Side-chain swaps in a minibinder against ribosomal protein L17

The target was 50S ribosomal protein L17 from Armatimonas.

Target sequence: MRHRIGGRQFGLASDARIALLKGLLRSMIIYKKIETTEARAKEIQPMVEKLVTRAKDDSVHSRRIARAAIGGKSASDEDIVKELFTVIAPNFKDRPGGYTRMAHKSVRRGDGAPVVVLEFVND

Starting binder: DPSSLSDEDIDILADFLAIGAEDYEEGKELARELLEVMRKKGGDPDEVLDAVADLMEEVTTVEELRAALEEARREAQ

Modelled complex:
């Protein structure tokens, strides 16, 4: 049985996948780099870069858009929004895009998935 | 209007709403359409963004996005 809210009996794997991807995105903002599979990095890279571009315009509206996108209403989500607007985006004010890079690191033993480092470029 | 969702805002929010969808392209398109309906329905922009934040936590599949879109279209009529 599955409902829109609160009634999921077998949605656990989907919830875990979303939490993983959102966690990677949050970690990218907090730690400025992440290590993950190439497929996941390619999925979140454009999302991170769009947030950086949006965050160059530091306004109440821009912060509310970023907050909704990051997903949540807790104080820790607000800290992530602050980091994006006050630390990350100002470093890229003169760059029109290409804020991140992806570098191959290894191959995962179990399934052979390529593992990369996704990180913000300097300056 | 600084409180309104721009097309750029919708593009960003649609990407995040489709996060984890098994078919990302279909998920992104449904999410964009849903957000466009919510914007056109109008009302208080704060309430629209709150509803979007709730969707970000609740929707995990293309089927759920499609159901949300159908519901939103019905309510906008």
């Amino acid at each position: 049985m599955r409902h829109r809210i609160g009634g999921r009996q077998f949605g656990l794997a989907s919830d875990a996948r979303i939490a993983l991807l959102k966690g990677l995105l949050r970690s990218m903002i907090i730690y400025k780099k992440i290590e993950t599979t190439e497929a996941r990095a390619k999925e979140i890279q454009p999302m991170v870069e769009k947030l950086v571009t949006r965050a160059k315009d530091d306004s109440v509206h821009s912060r509310r858009i970023a907050r909704a996108a990051i997903g949540g209403k807790s104080a820790s989500d607000e800290d992530i929004v602050k980091e994006l607007f006050t630390v990350i985006a100002p470093n890229f004010k003169d760059r029109p895009g290409g804020y991140t890079r992806m570098a191959h690191k290894s191959v995962r033993r179990g399934d052979g998935a390529p593992v990369v480092v996704l990180e913000f470029v300097n300056d | 209007d600084p409180s309104s969702l721009s097309d750029e805002d919708i593009d960003i929010l649609a990407d995040f709403l489709a996060i984890g969808a098994e078919d990302y392209e279909e998920g992104k398109e449904l999410a964009r359409e849903l957000l466009e309906v919510m914007r056109k329905k109008g009302g208080d922009p704060d309430e629209v963004l709150d509803a979007v934040a709730d969707l970000m936590e609740e929707v995990t599949t293309v089927e759920e996005l499609r159901a949300a879109l159908e519901e939103a279209r019905r309510e906008a009529q």

All structures and binding effects described here were predicted by computation, and none was measured.

1. The first design combined Ser4Asn, Phe16Val and Glu57Tyr, and scored below the starting binder, which remained the template for further swaps. In the binder's first helix, Phe16 had lain against the target's Leu25, Met47, Leu51 and Ala69, whereas valine reached only Ala69. Asn4 lacked serine's backbone hydrogen bond to target His61, Tyr57 only grazed the target, and the binder shifted. Underfilling the hydrophobic patch was one plausible cause.

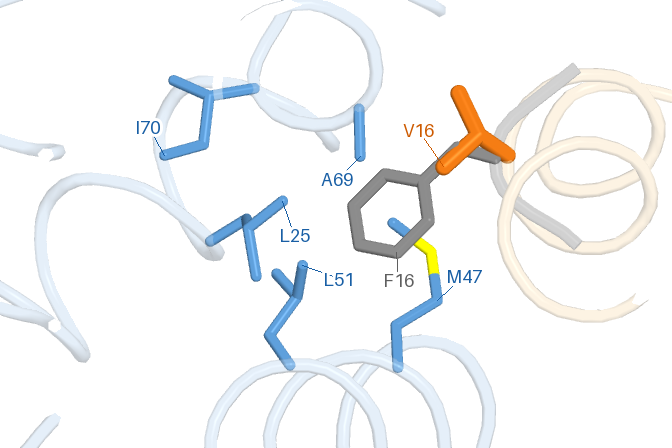
Phe16Val near target Leu25, Met47, Leu51 and Ala69, with the old side chain gray, the new one orange and target residues blue. Each close-up shows one of several predicted models, with close polar atoms joined by dashes; the discussion ignores those that don't recur across predictions.

2. Ala53Val, alone in the third helix, was predicted to be advantageous and gave the new template. Alanine had hardly reached the target's Ala68, and valine's extra methyl groups now rested on it, probably filling a small gap. Binder Met56 also settled against target Ala69, although Gly20 gave up a backbone hydrogen bond to target Arg17.

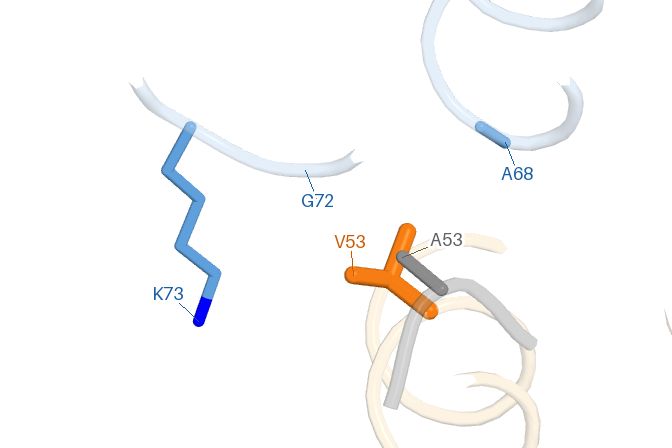
Ala53Val beside target Ala68, Gly72 and Lys73.

3. Ser3Ala, Glu8Tyr, Phe16Leu and Met56Val together scored far below the template. Leu16, like valine before it, kept only target Ala69, suggesting that hydrophobicity without the ring's reach was insufficient. The shorter Val56 let go of target Ala68 and Ala69. Tyr8 added packing and a hydrogen bond to the backbone of target Lys50, evidently too little to compensate.

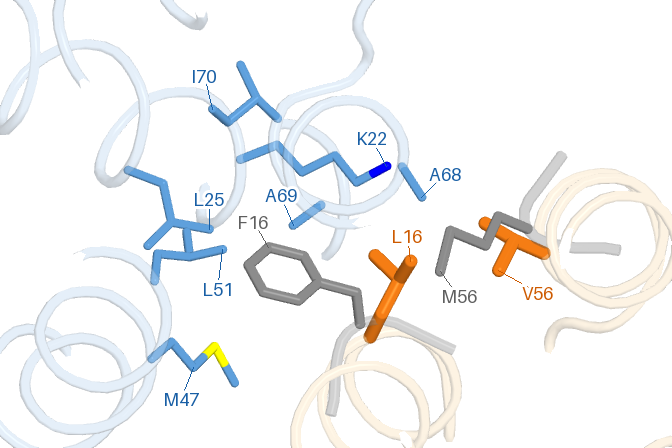
Phe16Leu and Met56Val with target Leu25, Met47, Leu51, Ala68 and Ala69.

4. The combination of Asp9Val, Leu13Ile, Asp15Glu and Asp50Ile was predicted to be very damaging, and could not be placed reliably on the target. In the template, Asp9 had formed a salt bridge with target Arg54 and a hydrogen bond with His61, neither possible for valine's side chain. Binder Leu13 had leaned on target Ile65 and Ala69, and Asp15 had paired with target Lys50. Disturbing these first-helix contacts together may have been too much.

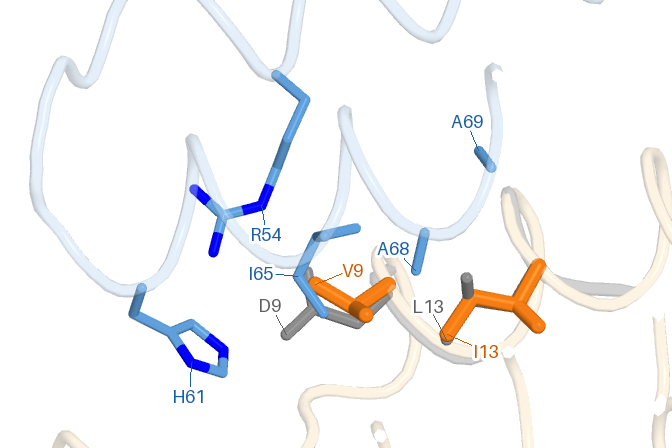
Asp9Val and Leu13Ile laid onto the template's pose, near target Arg54, His61, Ile65 and Ala69.

5. With Phe16Lys, Ile19Leu, Asp46Val and Asp50Glu, the design scored far below the template and had no trustworthy binding geometry. Lysine put a charge where Phe16 had met the hydrophobic patch, and Val46 could not keep aspartate's salt bridge to target Arg64. Either could have been costly, as could reshaping Ile19, which had touched target Ile18, Leu21 and Met47.

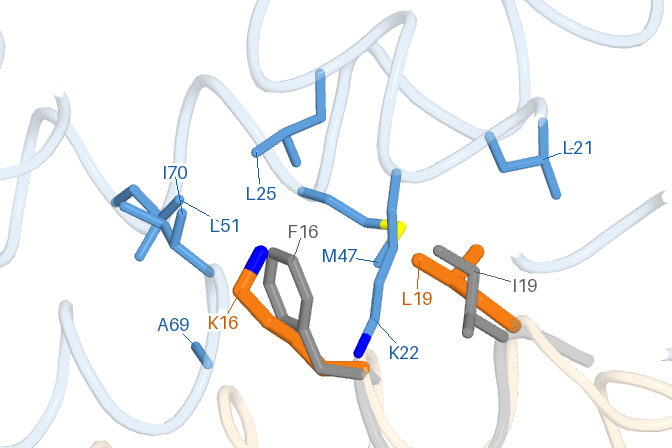
Ile19Leu and Phe16Lys laid onto the template's pose, near target Leu21, Leu25, Met47 and Leu51.

6. Ala21Arg, in the loop after the first helix, was predicted to be tolerated, leaving the template unchanged. Alanine had only brushed target Arg17, while the long arginine lay against target Ile18. Binder Ile19 and Thr60 lost their own contacts with Ile18, however, so the gains and losses may simply have cancelled.

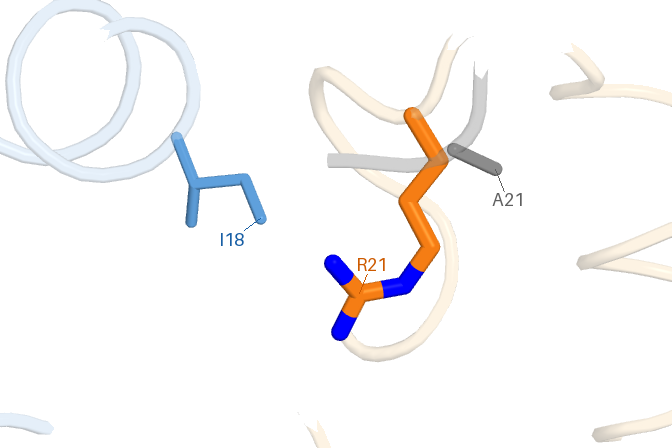
Ala21Arg beside target Ile18.

7. Ile12Ala, Phe16Asn and Ile19Pro were jointly predicted to be severely damaging, with no dependable placement on the target. Alanine shortened a side chain that had rested on target Lys50 and Arg54, asparagine offered the hydrophobic patch a small polar group, and proline constrained the loop. The combined loss of nonpolar surface was a likely explanation.

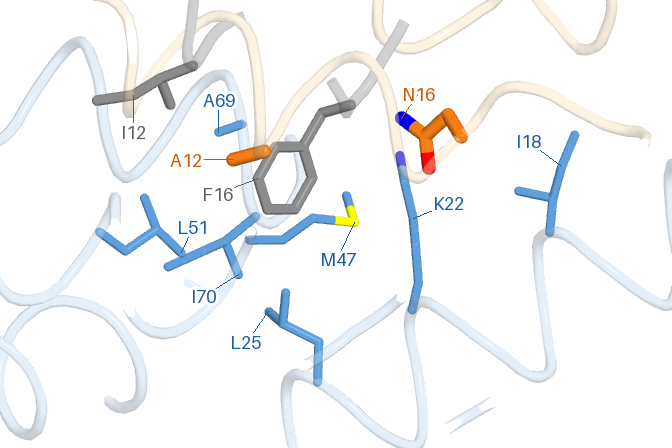
Phe16Asn and Ile12Ala laid onto the template's pose, with target Leu25, Met47, Leu51 and Ala69.

8. A design carrying Asp11Glu, Glu22Asp, Gly27Ala and Val52Tyr scored below the template. Asp11 had made a salt bridge to target Lys50, but the longer glutamate found no lasting partner despite having the same charge. Tyr52 gained contact with target Ala68, while Asp22 and Ala27 made little or none. Binder Ile19 also lost its hold on target Arg17 and Ile18, so the cost could not be traced to one swap.

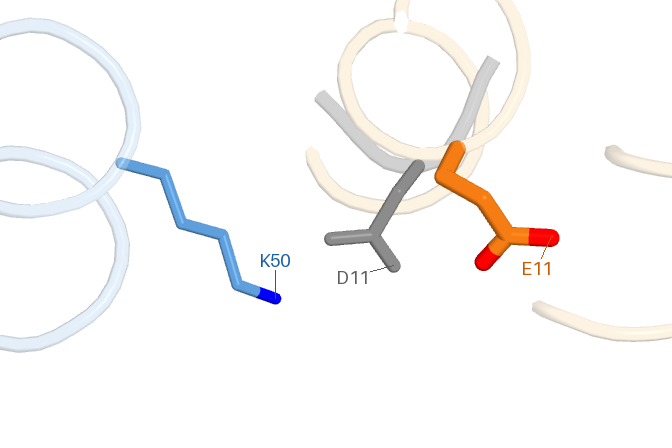
Asp11Glu near target Lys50.

9. On its own, Asp46Tyr in the third helix was predicted to be damaging, and was discarded. Both side chains lay against target Arg64, but only aspartate formed a salt bridge with it. In this template, the charge apparently mattered more than a larger packing surface.

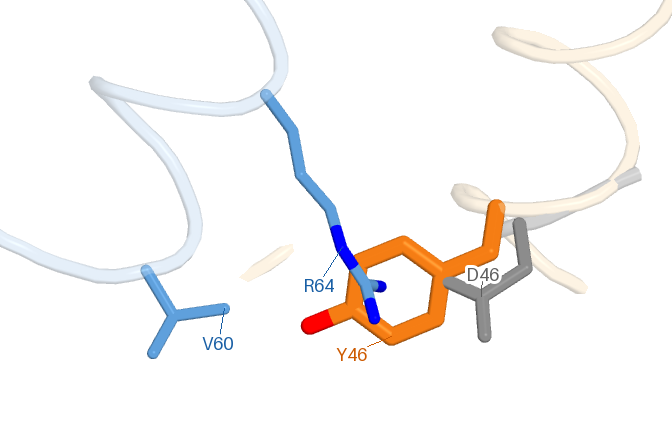
Asp46Tyr near target Val60 and Arg64.

10. The single swap Glu8Lys, in the first helix, scored below the template. Glutamate had rested on target Arg54, whereas lysine made no persistent contact. Reversing the charge beside an arginine probably turned attraction into repulsion.

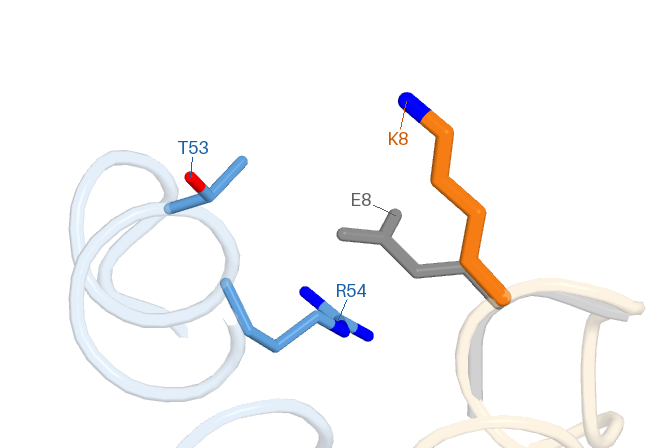
Glu8Lys near target Thr53 and Arg54.

11. Ser3Glu, Ile19Phe and Pro45Met scored above the template and were all carried forward. Phe19 kept isoleucine's contacts with target Leu21 and Met47 and, leaving Ile18, reached Lys22, Glu43 and Ile44. Glu3 formed a salt bridge to target Arg64, and Met45 lay against His61 and Arg64, where proline had made no stable contact. Each could have helped, and the design improved even though binder Asp11 lost its salt bridge to target Lys50.

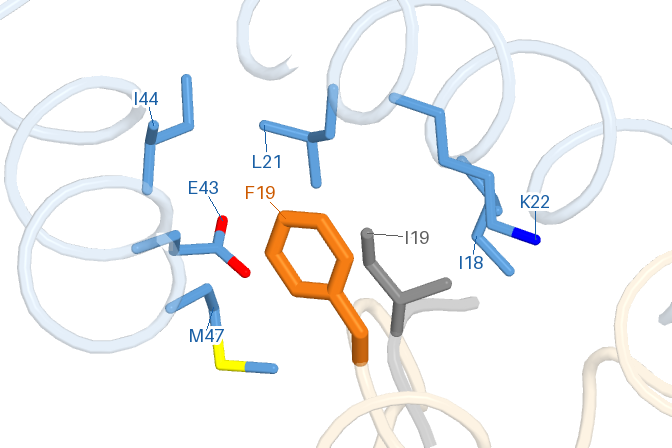
Ile19Phe among target Leu21, Lys22, Glu43, Ile44 and Met47.

12. Ala21Arg, tried on this new template, scored level with it and was not kept. Arginine again reached target Ile18. Binder Leu49 gained contact with target Ala68 while Phe19 lost target Ile44, which looked like another even trade.

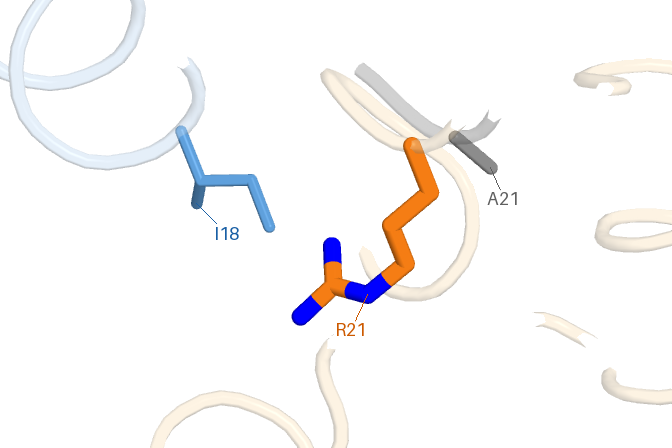
Ala21Arg next to target Ile18.

13. Together, Phe19Leu, Glu36Leu, Met45Ala and Met56Phe were predicted to be highly damaging. Leu19 held only target Leu21 and Met47, and Ala45 scarcely reached His61. Phe56 touched target Ala68 but lost methionine's contact with Ala69 and its backbone hydrogen bond to Lys22. Position 36 stayed clear of the target. With Glu3's salt bridge also gone, much of what design 11 had added was undone, which probably explained the fall.

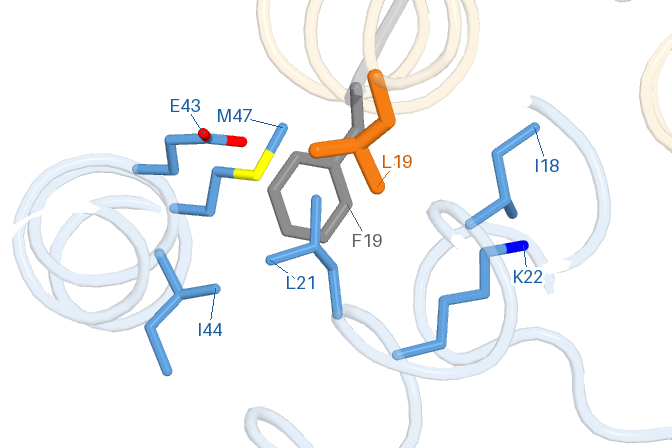
Phe19Leu among target Leu21, Lys22, Glu43, Ile44 and Met47.

14. Glu8Met, Asp9His, Phe19Leu and Glu22Lys put the design far below the template, with no credible bound arrangement. Histidine removed the charge that had paired Asp9 with target Arg54, and leucine again replaced the broad ring at position 19. Overall the binder lost three acidic groups and gained a basic one, probably a poor match for a target surface rich in arginine and lysine.

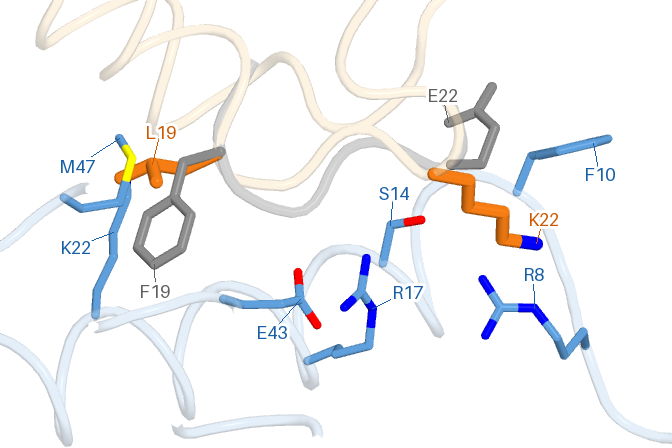
Phe19Leu and Glu22Lys laid onto the template's pose, with target Arg17, Lys22, Glu43 and Met47.

15. Ala21Arg, Tyr24Phe, Val52Asn and Met56Gln were predicted to be advantageous as a set, and this design became the template. In the third helix, Gln56 hydrogen-bonded to target Lys22 and to the backbone of Ala68 and Ala69, where methionine's side chain had offered only packing. An amide can both donate and accept hydrogen bonds, which suited this helix end. Arg21 again met target Ile18, Phe24 and Asn52 only skimmed the target, and binder Phe19 gained target Leu25. Gln56 was the likeliest contributor, though it was never tested alone.

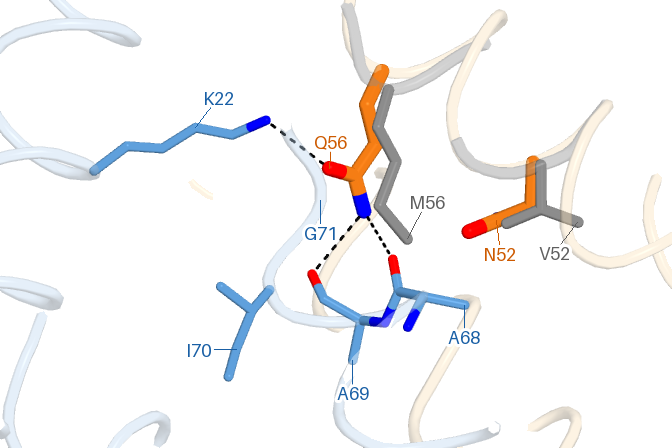
Met56Gln and Val52Asn near target Lys22, Ala68 and Ala69.

16. The design with Asp1Glu, Asp9Lys and Arg21Phe scored far below the template. Lys9 still lay against target His61 and Ile65, but lost aspartate's hydrogen bond to His61 and salt bridge to Arg54. Binder Glu8 paired with Arg54 instead, without rescuing the design. Glu1 made no lasting contact and Phe21 kept target Ile18, leaving the charge reversal at position 9 as the main suspect.

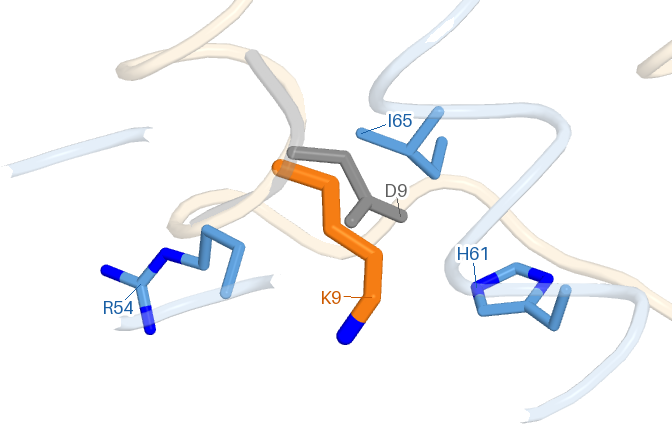
Asp9Lys near target Arg54, His61 and Ile65.

Design 15 was the best overall, scoring far above the start with a confidently predicted interface. It carried Ser3Glu, Ile19Phe, Ala21Arg, Tyr24Phe, Pro45Met, Val52Asn, Ala53Val and Met56Gln.

Final binder: DPESLSDEDIDILADFLAFGREDFEEGKELARELLEVMRKKGGDMDEVLDANVDLQEEVTTVEELRAALEEARREAQ

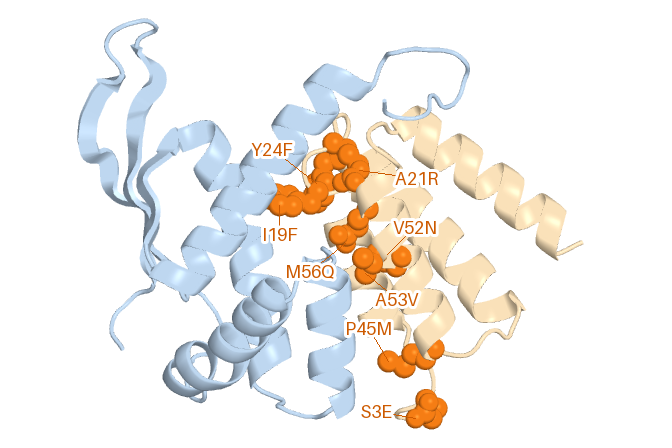
The final complex, with the target pale blue, the binder pale orange and side chains that differ from the start as orange spheres.

The predictions favored a hydrophobic center made of two binder phenylalanines: Phe16 on the target's Leu25, Met47, Leu51 and Ala69, and Phe19 on the neighboring surface around Leu21, Ile44 and Met47. Binder Leu13, Met45, Leu49 and Val53 extended the packing along the target helix bearing His61, Arg64, Ile65 and Ala68, and Gln56 supplied hydrogen bonds at its end. Around this center they favored acids facing the target's basic residues: Asp9 with Arg54, Asp15 with Lys50, Glu3 with Arg64 and Asp54 with Lys73. Binder position 21 accepted alanine or arginine about equally.

They disfavored smaller or polar side chains at binder positions 16 and 19, and any tested replacement of Asp9, although those swaps always came with others. Single swaps, made on an earlier template, argued against lysine at position 8 and against trading the charge of Asp46 for an aromatic ring.